A binder for this site on a Lactobacillaceae sortase faces a mixed chemical problem: hydrophobic side chains, charged groups and strand backbone lie close together. It must cover the greasy surface while making up for the water that polar groups lose on burial.

Target sequence: MRLKLPIYDGLNNENLLKGAGTMRANEQMGGGNYALAGHHMADPQILFSPLARVQRGQRVYLTNNKCVYVYQVQSKKVISKYQVGYLKAMPHKRNLTLMTCLTASIGESKRILVKGNFVYQTKFSHRWFDLFR

Starting minibinder, 70 residues: SDRERIEEVFRELRRGPTSRRYRRLAAIYQRRKGGVTPNDALAEHAREENGHYIEIPPADSRAVVRAVRQ

Backbone model:
């Protein structure tokens, strides 16, 4: 699977139509529990639909045009929409949480939750930008 | 509180008829060469807006990992 998507601040309809959204206010890449949500669509290539096929060990790259933050997928779980504890702040950690619905069905109550561990960060460069080609 | 906001988001994160609007947004933006997906088109457009991205390359993409580390 492959995923490339912009990140916007906040979860609202506009942001989730065009990218992933941060789930808590004042999240910072590379620190705490950086949590993103995105839509699961019927087309497996659109928005966060590819998360259904992510594998443990795959690398996740986040950038804010200053740094690139590199994580590695540790686990993928199916949780209910009521298990919000996975999204709590973790100020002493460098955790990544990615979430989408289990299926594209309206009313889906289950979520796919992907946990990533921080590996390293580096300065943004033109080489990173070319990775999207 | 953050917990209450997160609980609301979990309960309200929708699935539904966004595919058509998503495709319209992607079609507005210029396609890149070599197999641009709708996600890629949105990422390329957002480059000029904020420059914040997530990318997960294919599991066997060694060149991508090497380029980031340099």
């Amino acid at each position: 699977m492959r995923l490339k998507l912009p990140i916007y601040d906040g979860l609202n309809n506009e942001n989730l139509l065009k990218g992933a959204g941060t789930m808590r206010a004042n999240e910072q890449m590379g620190g705490g529990n950086y949590a993103l949500a995105g839509h699961h669509m019927a087309d497996p290539q659109i928005l966060f639909s590819p998360l259904a096929r992510v594998q443990r060990g795959q690398r996740v790259y986040l950038t804010n045009n200053k740094c690139v933050y590199v994580y590695q997928v540790q686990s993928k779980k199916v949780i209910s929409k009521y298990q919000v504890g996975y999204l709590k702040a973790m100020p002493h950690k460098r955790n990544l949480t990615l979430m989408t619905c289990l299926t594209a069905s309206i009313g889906e109550s289950k979520r796919i939750l992907v946990k990533g561990n921080f590996v390293y960060q580096t300065k943004f460069s033109h080489r990173w930008f070319d990775l999207f080609r | 509180s953050d917990r209450e906001r997160i609980e609301e988001v979990f309960r309200e994160l929708r699935r539904g008829p966004t595919s058509r609007r998503y495709r319209r947004l992607a079609a507005i933006y210029q396609r890149r060469k070599g197999g641009v997906t709708p996600n890629d088109a949105l990422a390329e457009h957002a480059r000029e807006e904020n420059g914040h991205y997530i990318e997960i390359p294919p599991a066997d993409s060694r060149a991508v990992v090497r380029a980031v580390r340099q």

Every structure and change in binding described here is predicted, not measured. Each variant is built on, and compared with, the best design so far, called the incumbent.

## Variant 1

Q: Is the variant with Thr18Val and Glu49Gln expected to bind less well than the incumbent?

A: No; better binding is predicted, and both replacements carry forward. Binder loop residue 18 only grazes target Met41, before and after. Helical position 49 loses its charge and a marginal contact with target Tyr8. Elsewhere, binder Tyr22 gains a hydrogen bond to the backbone of target Leu17, while the first helix sheds some packing. The benefit may be indirect.

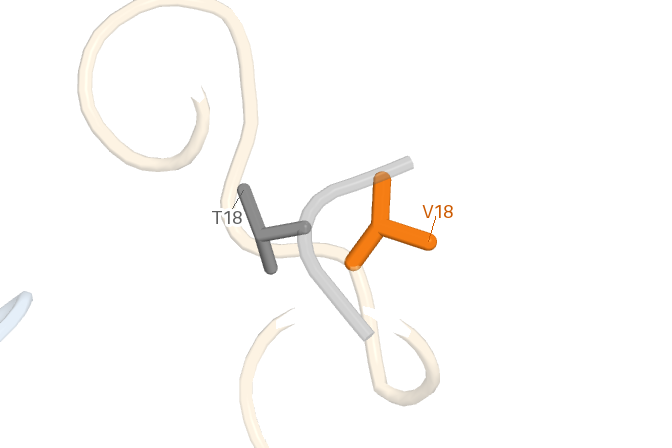
Thr18Val, overlaid on the new pose, has the old side chain gray and the new orange; target residues, blue in close-ups, are too distant to appear. Throughout, dashed lines are the polar contacts of just the one model drawn; the text follows the consensus of the predictions, so the two can differ.

## Variant 2

Q: How do Gln30Arg, Ala46Gly, Tyr53Leu and Ile56Leu change computed affinity?

A: They are predicted to raise it, giving a new incumbent. On the binder's strand, Leu53 keeps the backbone pairing with target Thr63 and trades target Phe129 for Phe132. Leu56 exchanges target Gln58 for Met1, plausibly a better hydrophobic match. In the helices, Gly46 loosens contact with target Pro6, and position 30 still has no steady partner. No single replacement can take the credit.

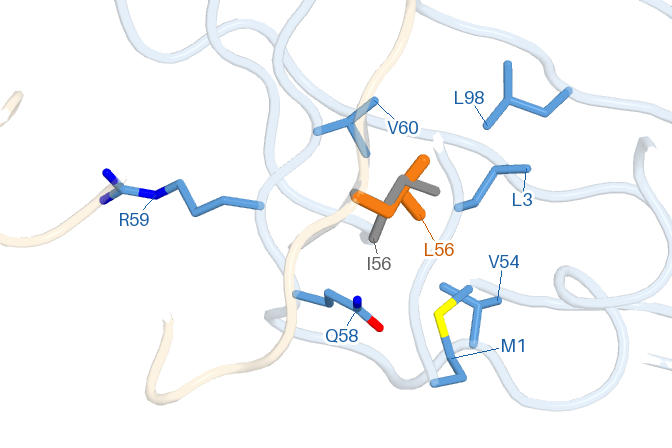
Ile56Leu is shown among target Met1, Leu3, Gln58 and Val60.

## Variant 3

Q: Can you tell me whether Lys33Tyr, His52Arg, Leu53Tyr and Leu56Ile improve or worsen modelled binding?

A: They greatly worsen predicted binding. Binder Arg52 gains a salt bridge to target Asp9, but Tyr53 lacks leucine's packing against target Pro6, Thr63 and Phe132, meeting Phe129 instead. Loop residue Tyr33 finds no lasting partner, and the pose shifts. An added salt bridge does not guarantee a net gain.

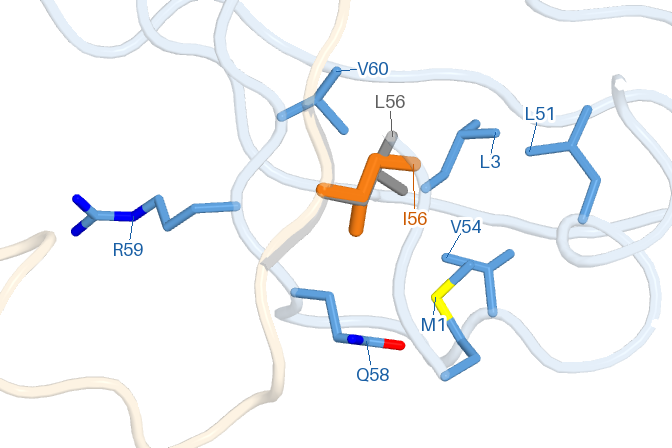
Leu56Ile appears beside target Met1, Leu3, Gln58 and Val60.

## Variant 4

Q: How would you characterise the effect of Gly35Val?

A: Favourable: modelled binding improves, and Val35 joins the incumbent. Neither residue at this loop position holds a target contact, although binder Asn50 gains a hydrogen bond with target Asn65. Valine may restrict a flexible loop, but the contacts offer no direct explanation.

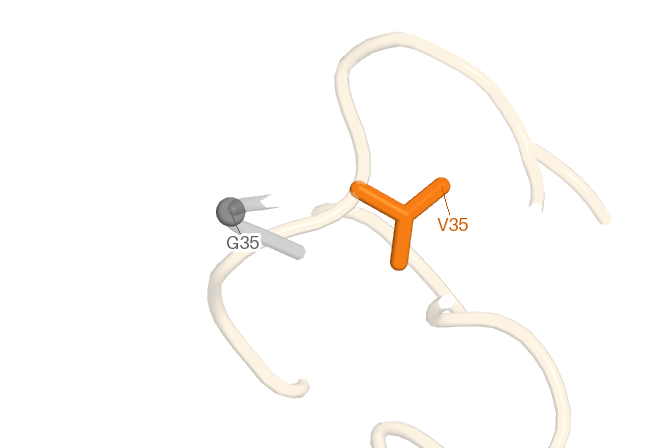
Gly35Val is overlaid on the new pose, with no target residue near enough to draw.

## Variant 5

Q: Is Tyr22Leu an upgrade over the incumbent?

A: No, it is predicted to be a large downgrade. From the binder's second helix, tyrosine lies against target Met41, Ile46 and Leu47 and hydrogen-bonds to the Leu17 backbone. Leucine retains only Ile46, suggesting that hydrophobicity cannot substitute for the ring's reach and hydroxyl.

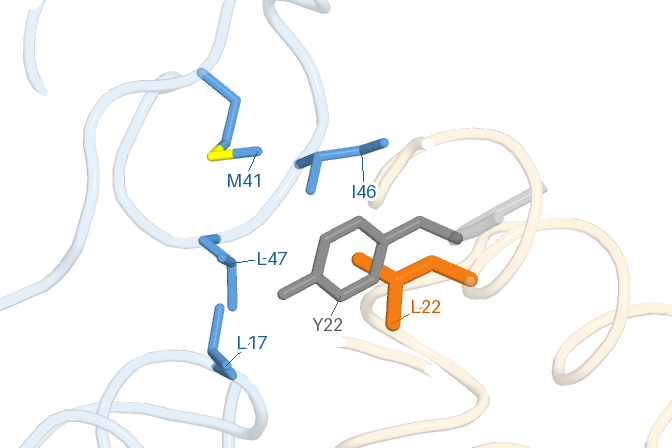
Tyr22Leu is shown with target Leu17, Met41, Ile46 and Leu47.

## Variant 6

Q: Is the Val18Tyr variant predicted to bind less well than the incumbent?

A: No, comparable binding is expected, and Val18 stays. Valine merely brushes target Met41, and tyrosine makes no steady contact, so this loop side chain seems to contribute little directly.

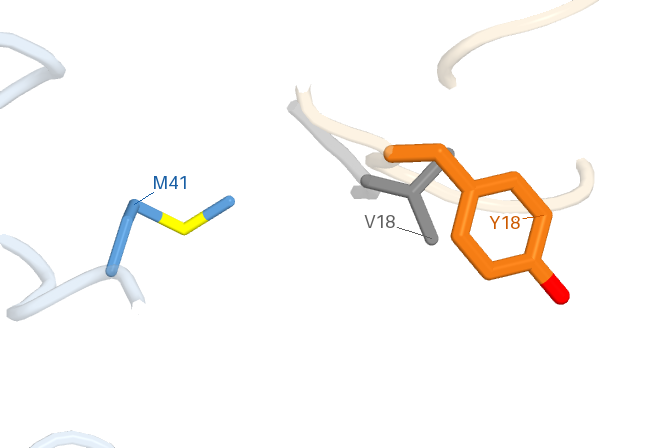
Val18Tyr appears near target Met41.

## Variant 7

Q: How does Ala43Ile change computed affinity?

A: Predicted affinity falls sharply. Alanine, in the binder's third helix, sits against target Lys4. Isoleucine also reaches target Leu5, but binder Pro17 and His52 lose their packing with target Leu17 and Met29, respectively. The branched side chain may be too bulky for this close approach.

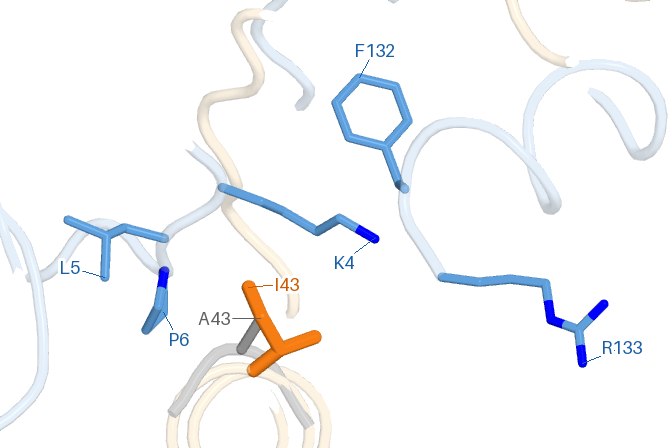
Ala43Ile is shown beside target Lys4, Leu5 and Pro6.

## Variant 8

Q: Do Arg47Gln and Glu55Phe improve or worsen predicted binding?

A: They worsen computed binding considerably. Helical Gln47 meets target Phe129 but gives up arginine's hydrogen bond to the target Phe132 backbone. On the strand, Phe55 keeps its pairing with target Tyr61, yet places an uncharged ring by target Arg2 and Lys4, where glutamate probably suits better. Either replacement could be responsible.

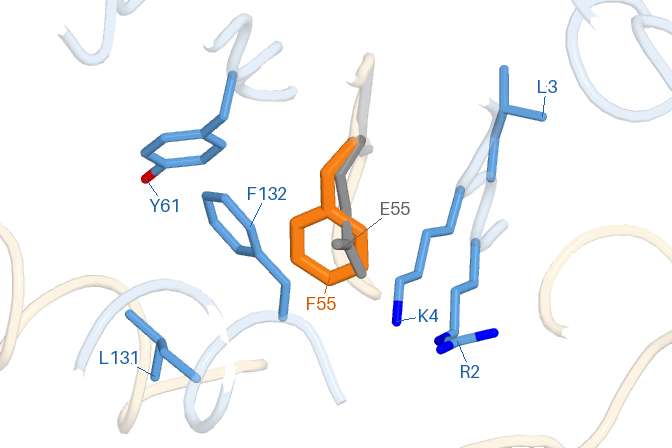
Glu55Phe appears among target Arg2, Lys4, Tyr61 and Phe132.

## Variant 9

Q: What is the effect of Phe10Leu, Ala43Pro, Leu56Arg and Pro57Leu?

A: Strongly unfavourable in prediction, and no reliable pose emerges. Proline could disrupt the helix facing target Lys4, while Arg56 puts charge where leucine meets target Met1, Leu3 and Val60. Packing by binder Phe10 and Pro57 is also at risk.

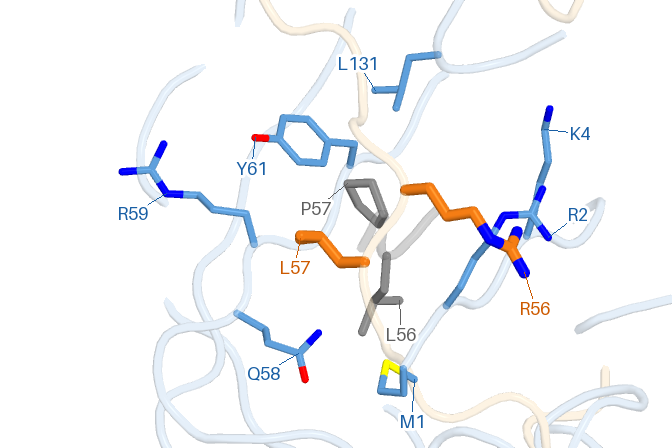
Leu56Arg and Pro57Leu are overlaid on the earlier pose near target Met1, Gln58, Tyr61 and Leu131.

## Variant 10

Q: Are Leu53Tyr and Val68Trp an upgrade?

A: No, they are a predicted downgrade. In the binder's last helix, Trp68 turns marginal contact into packing with target Tyr61, Phe124 and Trp128. However, Tyr53 swaps target Phe132 for Phe129, and binder Arg47 releases the target's tail. Variants 2 and 3 also fit a preference for Leu53, though none isolates it.

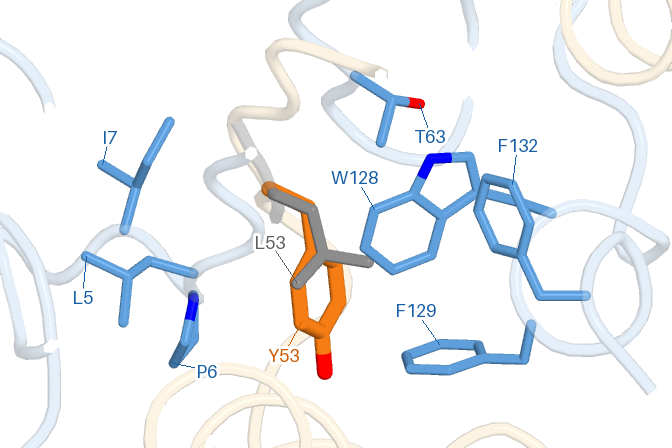
Leu53Tyr is shown with target Pro6, Thr63, Phe129 and Phe132.

## Variant 11

Q: Is the Asp40Ile variant expected to bind less well than the incumbent?

A: Yes, it is predicted to bind much more weakly. Aspartate in the binder's third helix forms a salt bridge with target Arg2, which isoleucine cannot do. That loss is a likely cause, although the variant cannot be placed with confidence.

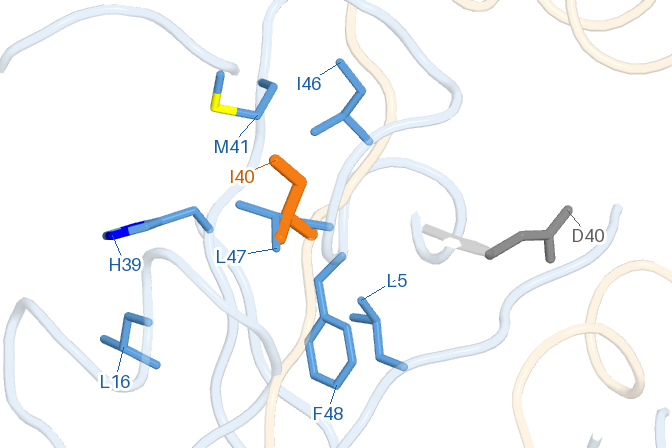
Asp40Ile is overlaid on the earlier pose, with target Leu5, Met41, Ile46 and Leu47 drawn.

## Variant 12

Q: How do Asn39Ile and Asp40Gln change computed affinity?

A: They are predicted to lower it steeply, and the pose is uncertain. Binder Asn39 hydrogen-bonds to the backbone of target Gln45 and Leu47, which isoleucine's side chain cannot do. Gln40 remains polar but lacks the charge that complements target Arg2. Both losses may matter.

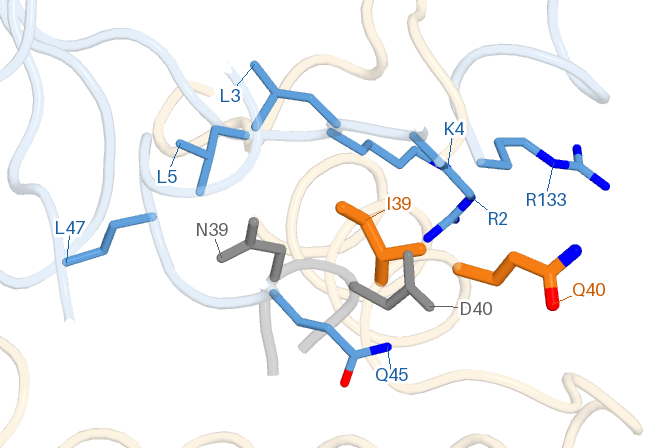
Asn39Ile and Asp40Gln are overlaid on the earlier pose near target Arg2, Gln45 and Leu47.

## Variant 13

Q: Can you tell me whether Phe10Met, Tyr22Lys, Arg23Phe and Pro57Ser help or harm predicted binding?

A: They harm modelled binding severely. Binder Lys22 holds none of tyrosine's contacts, and Phe23 trades a salt bridge with target Asp43 for packing against target Leu17. Binder Met10 moves from target Lys18 to a patch around Val84, and Ser57 hydrogen-bonds with target Gln58 and Arg59. These gains apparently cannot offset the losses.

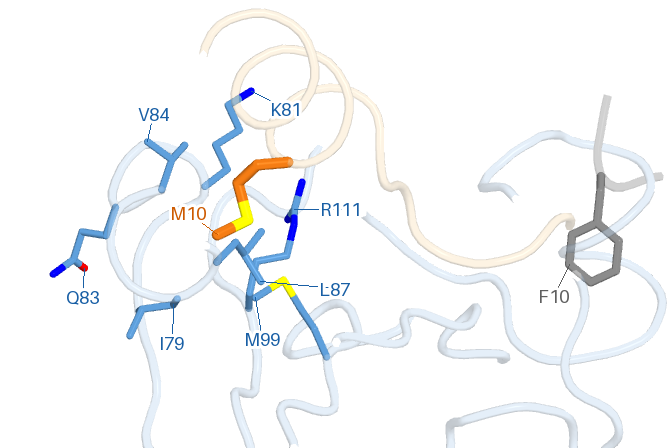
Phe10Met is overlaid on the new pose among target Lys81, Val84, Leu87 and Met99.

## Variant 14

Q: How would you characterise Gly46Met, Arg47Glu, His52Ser and Val64Tyr together?

A: Unfavourable: predicted binding suffers greatly. Binder Met46 might crowd target Pro6, Ser52 might fall short of target Met29, Glu47 reverses a charge beside the target's tail, and Tyr64 adds bulk against target Tyr61. Without a dependable pose, the cause remains unresolved.

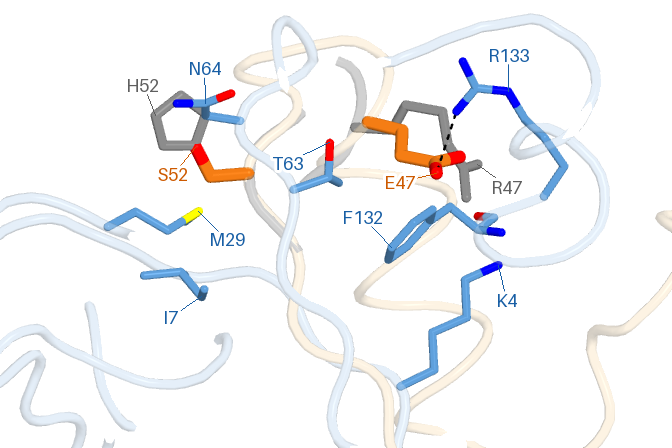
His52Ser and Arg47Glu appear with target Lys4, Met29, Asn64 and Arg133.

## Variant 15

Q: Is Leu42Gly an upgrade?

A: No, a major downgrade is predicted, with no trustworthy pose. Binder Leu42 nestles against target Leu5, Lys18 and Leu47. Glycine removes that hydrophobic side chain and may also destabilise the third helix.

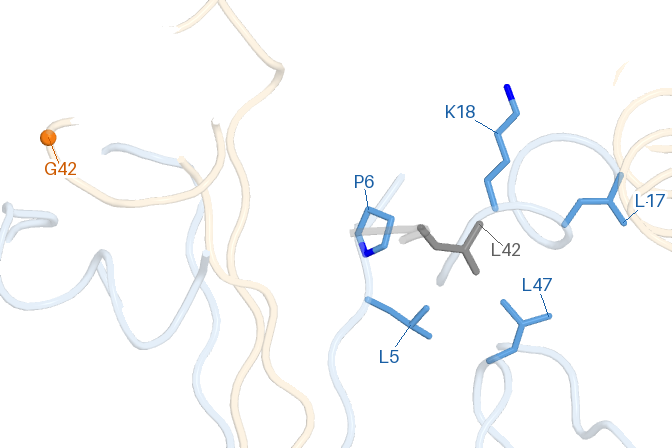
Leu42Gly is overlaid on the earlier pose beside target Leu5, Lys18 and Leu47.

## Variant 16

Q: Is the Tyr22Ala variant predicted to bind less well?

A: Yes, it is expected to bind far more weakly. Alanine only skims target Ile46 and loses the hydrogen bond to target Leu17. Binder Val18 picks up target Leu17, Met41 and Leu47, apparently without compensating. As with leucine and lysine, the missing ring and hydroxyl offer a likely explanation.

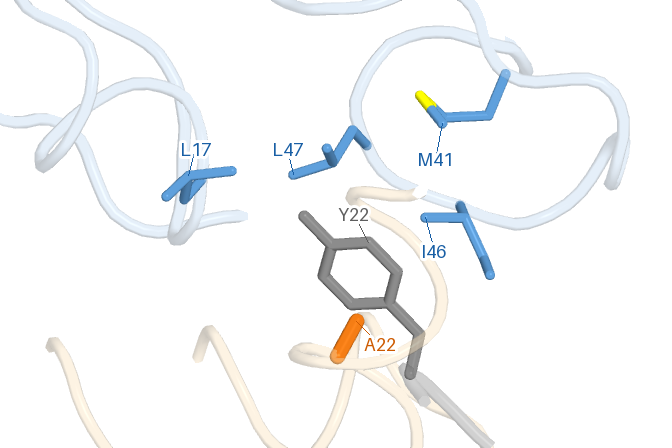
Tyr22Ala is shown with target Leu17, Met41, Ile46 and Leu47.

## Variant 17

Q: How do Arg14Thr, Pro17Glu, His52Tyr and Pro57Lys change predicted affinity?

A: Computed affinity drops substantially. Binder Thr14 loses arginine's salt bridge to target Glu14, and both it and Glu17 scarcely reach target Leu17. Binder Tyr52 preserves histidine's contacts and Lys57 gains a salt bridge to target Asp130, but the pose shifts. The losses around the first helix may outweigh that gain.

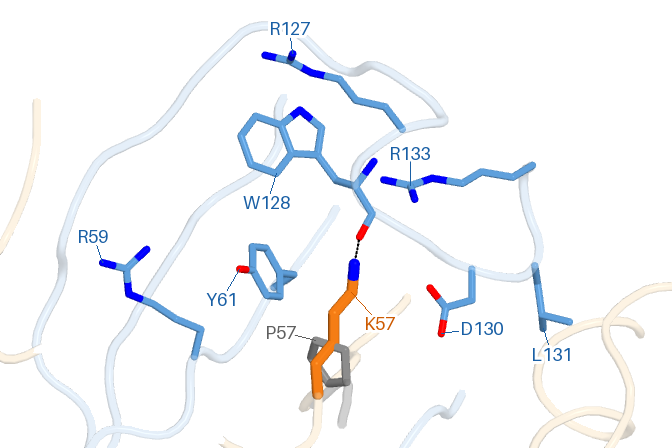
Pro57Lys appears among target Tyr61, Trp128, Asp130 and Arg133.

## What this target wants

The best design is variant 4, predicted to bind far better than the start. It carries Thr18Val, Gln30Arg, Gly35Val, Ala46Gly, Glu49Gln, Tyr53Leu and Ile56Leu.

Final sequence: SDRERIEEVFRELRRGPVSRRYRRLAAIYRRRKGVVTPNDALAEHGREQNGHLIELPPADSRAVVRAVRQ

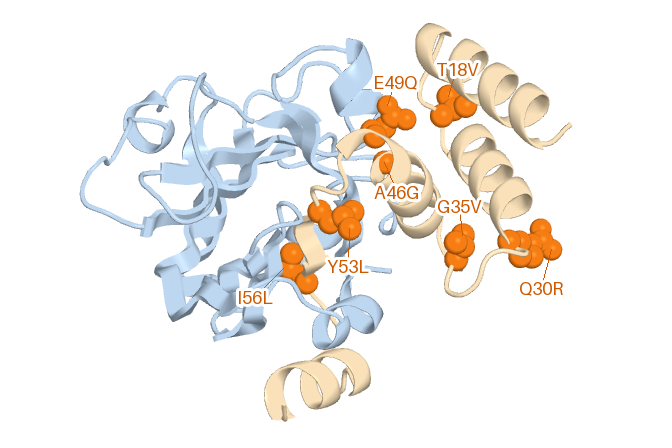
The final complex shows the target pale blue, the binder pale orange and side chains changed from the start as orange spheres.

The predictions favour a binder whose residues 52–56 pair with target backbone on both sides, along Leu3–Ile7 and Tyr61–Thr63. Aliphatic Leu53, Ile54 and Leu56 supply packing, although Ile54 is never varied.

In the binder's helices, they favour Tyr22 for its ring and hydroxyl, acidic Asp40 opposite target Arg2, hydrophobic Leu42 and small Ala43. Combined replacements give less direct support to hydrogen-bonding Asn39 and to arginines at 14, 23 and 47. In the loops, valine is preferred to glycine at 35, while 18 tolerates a larger residue.

The predictions argue against trimming Tyr22 or Leu42, removing the charge at 40, or crowding position 43. New salt bridges and aromatic packing are poor bargains when established contacts are lost alongside them.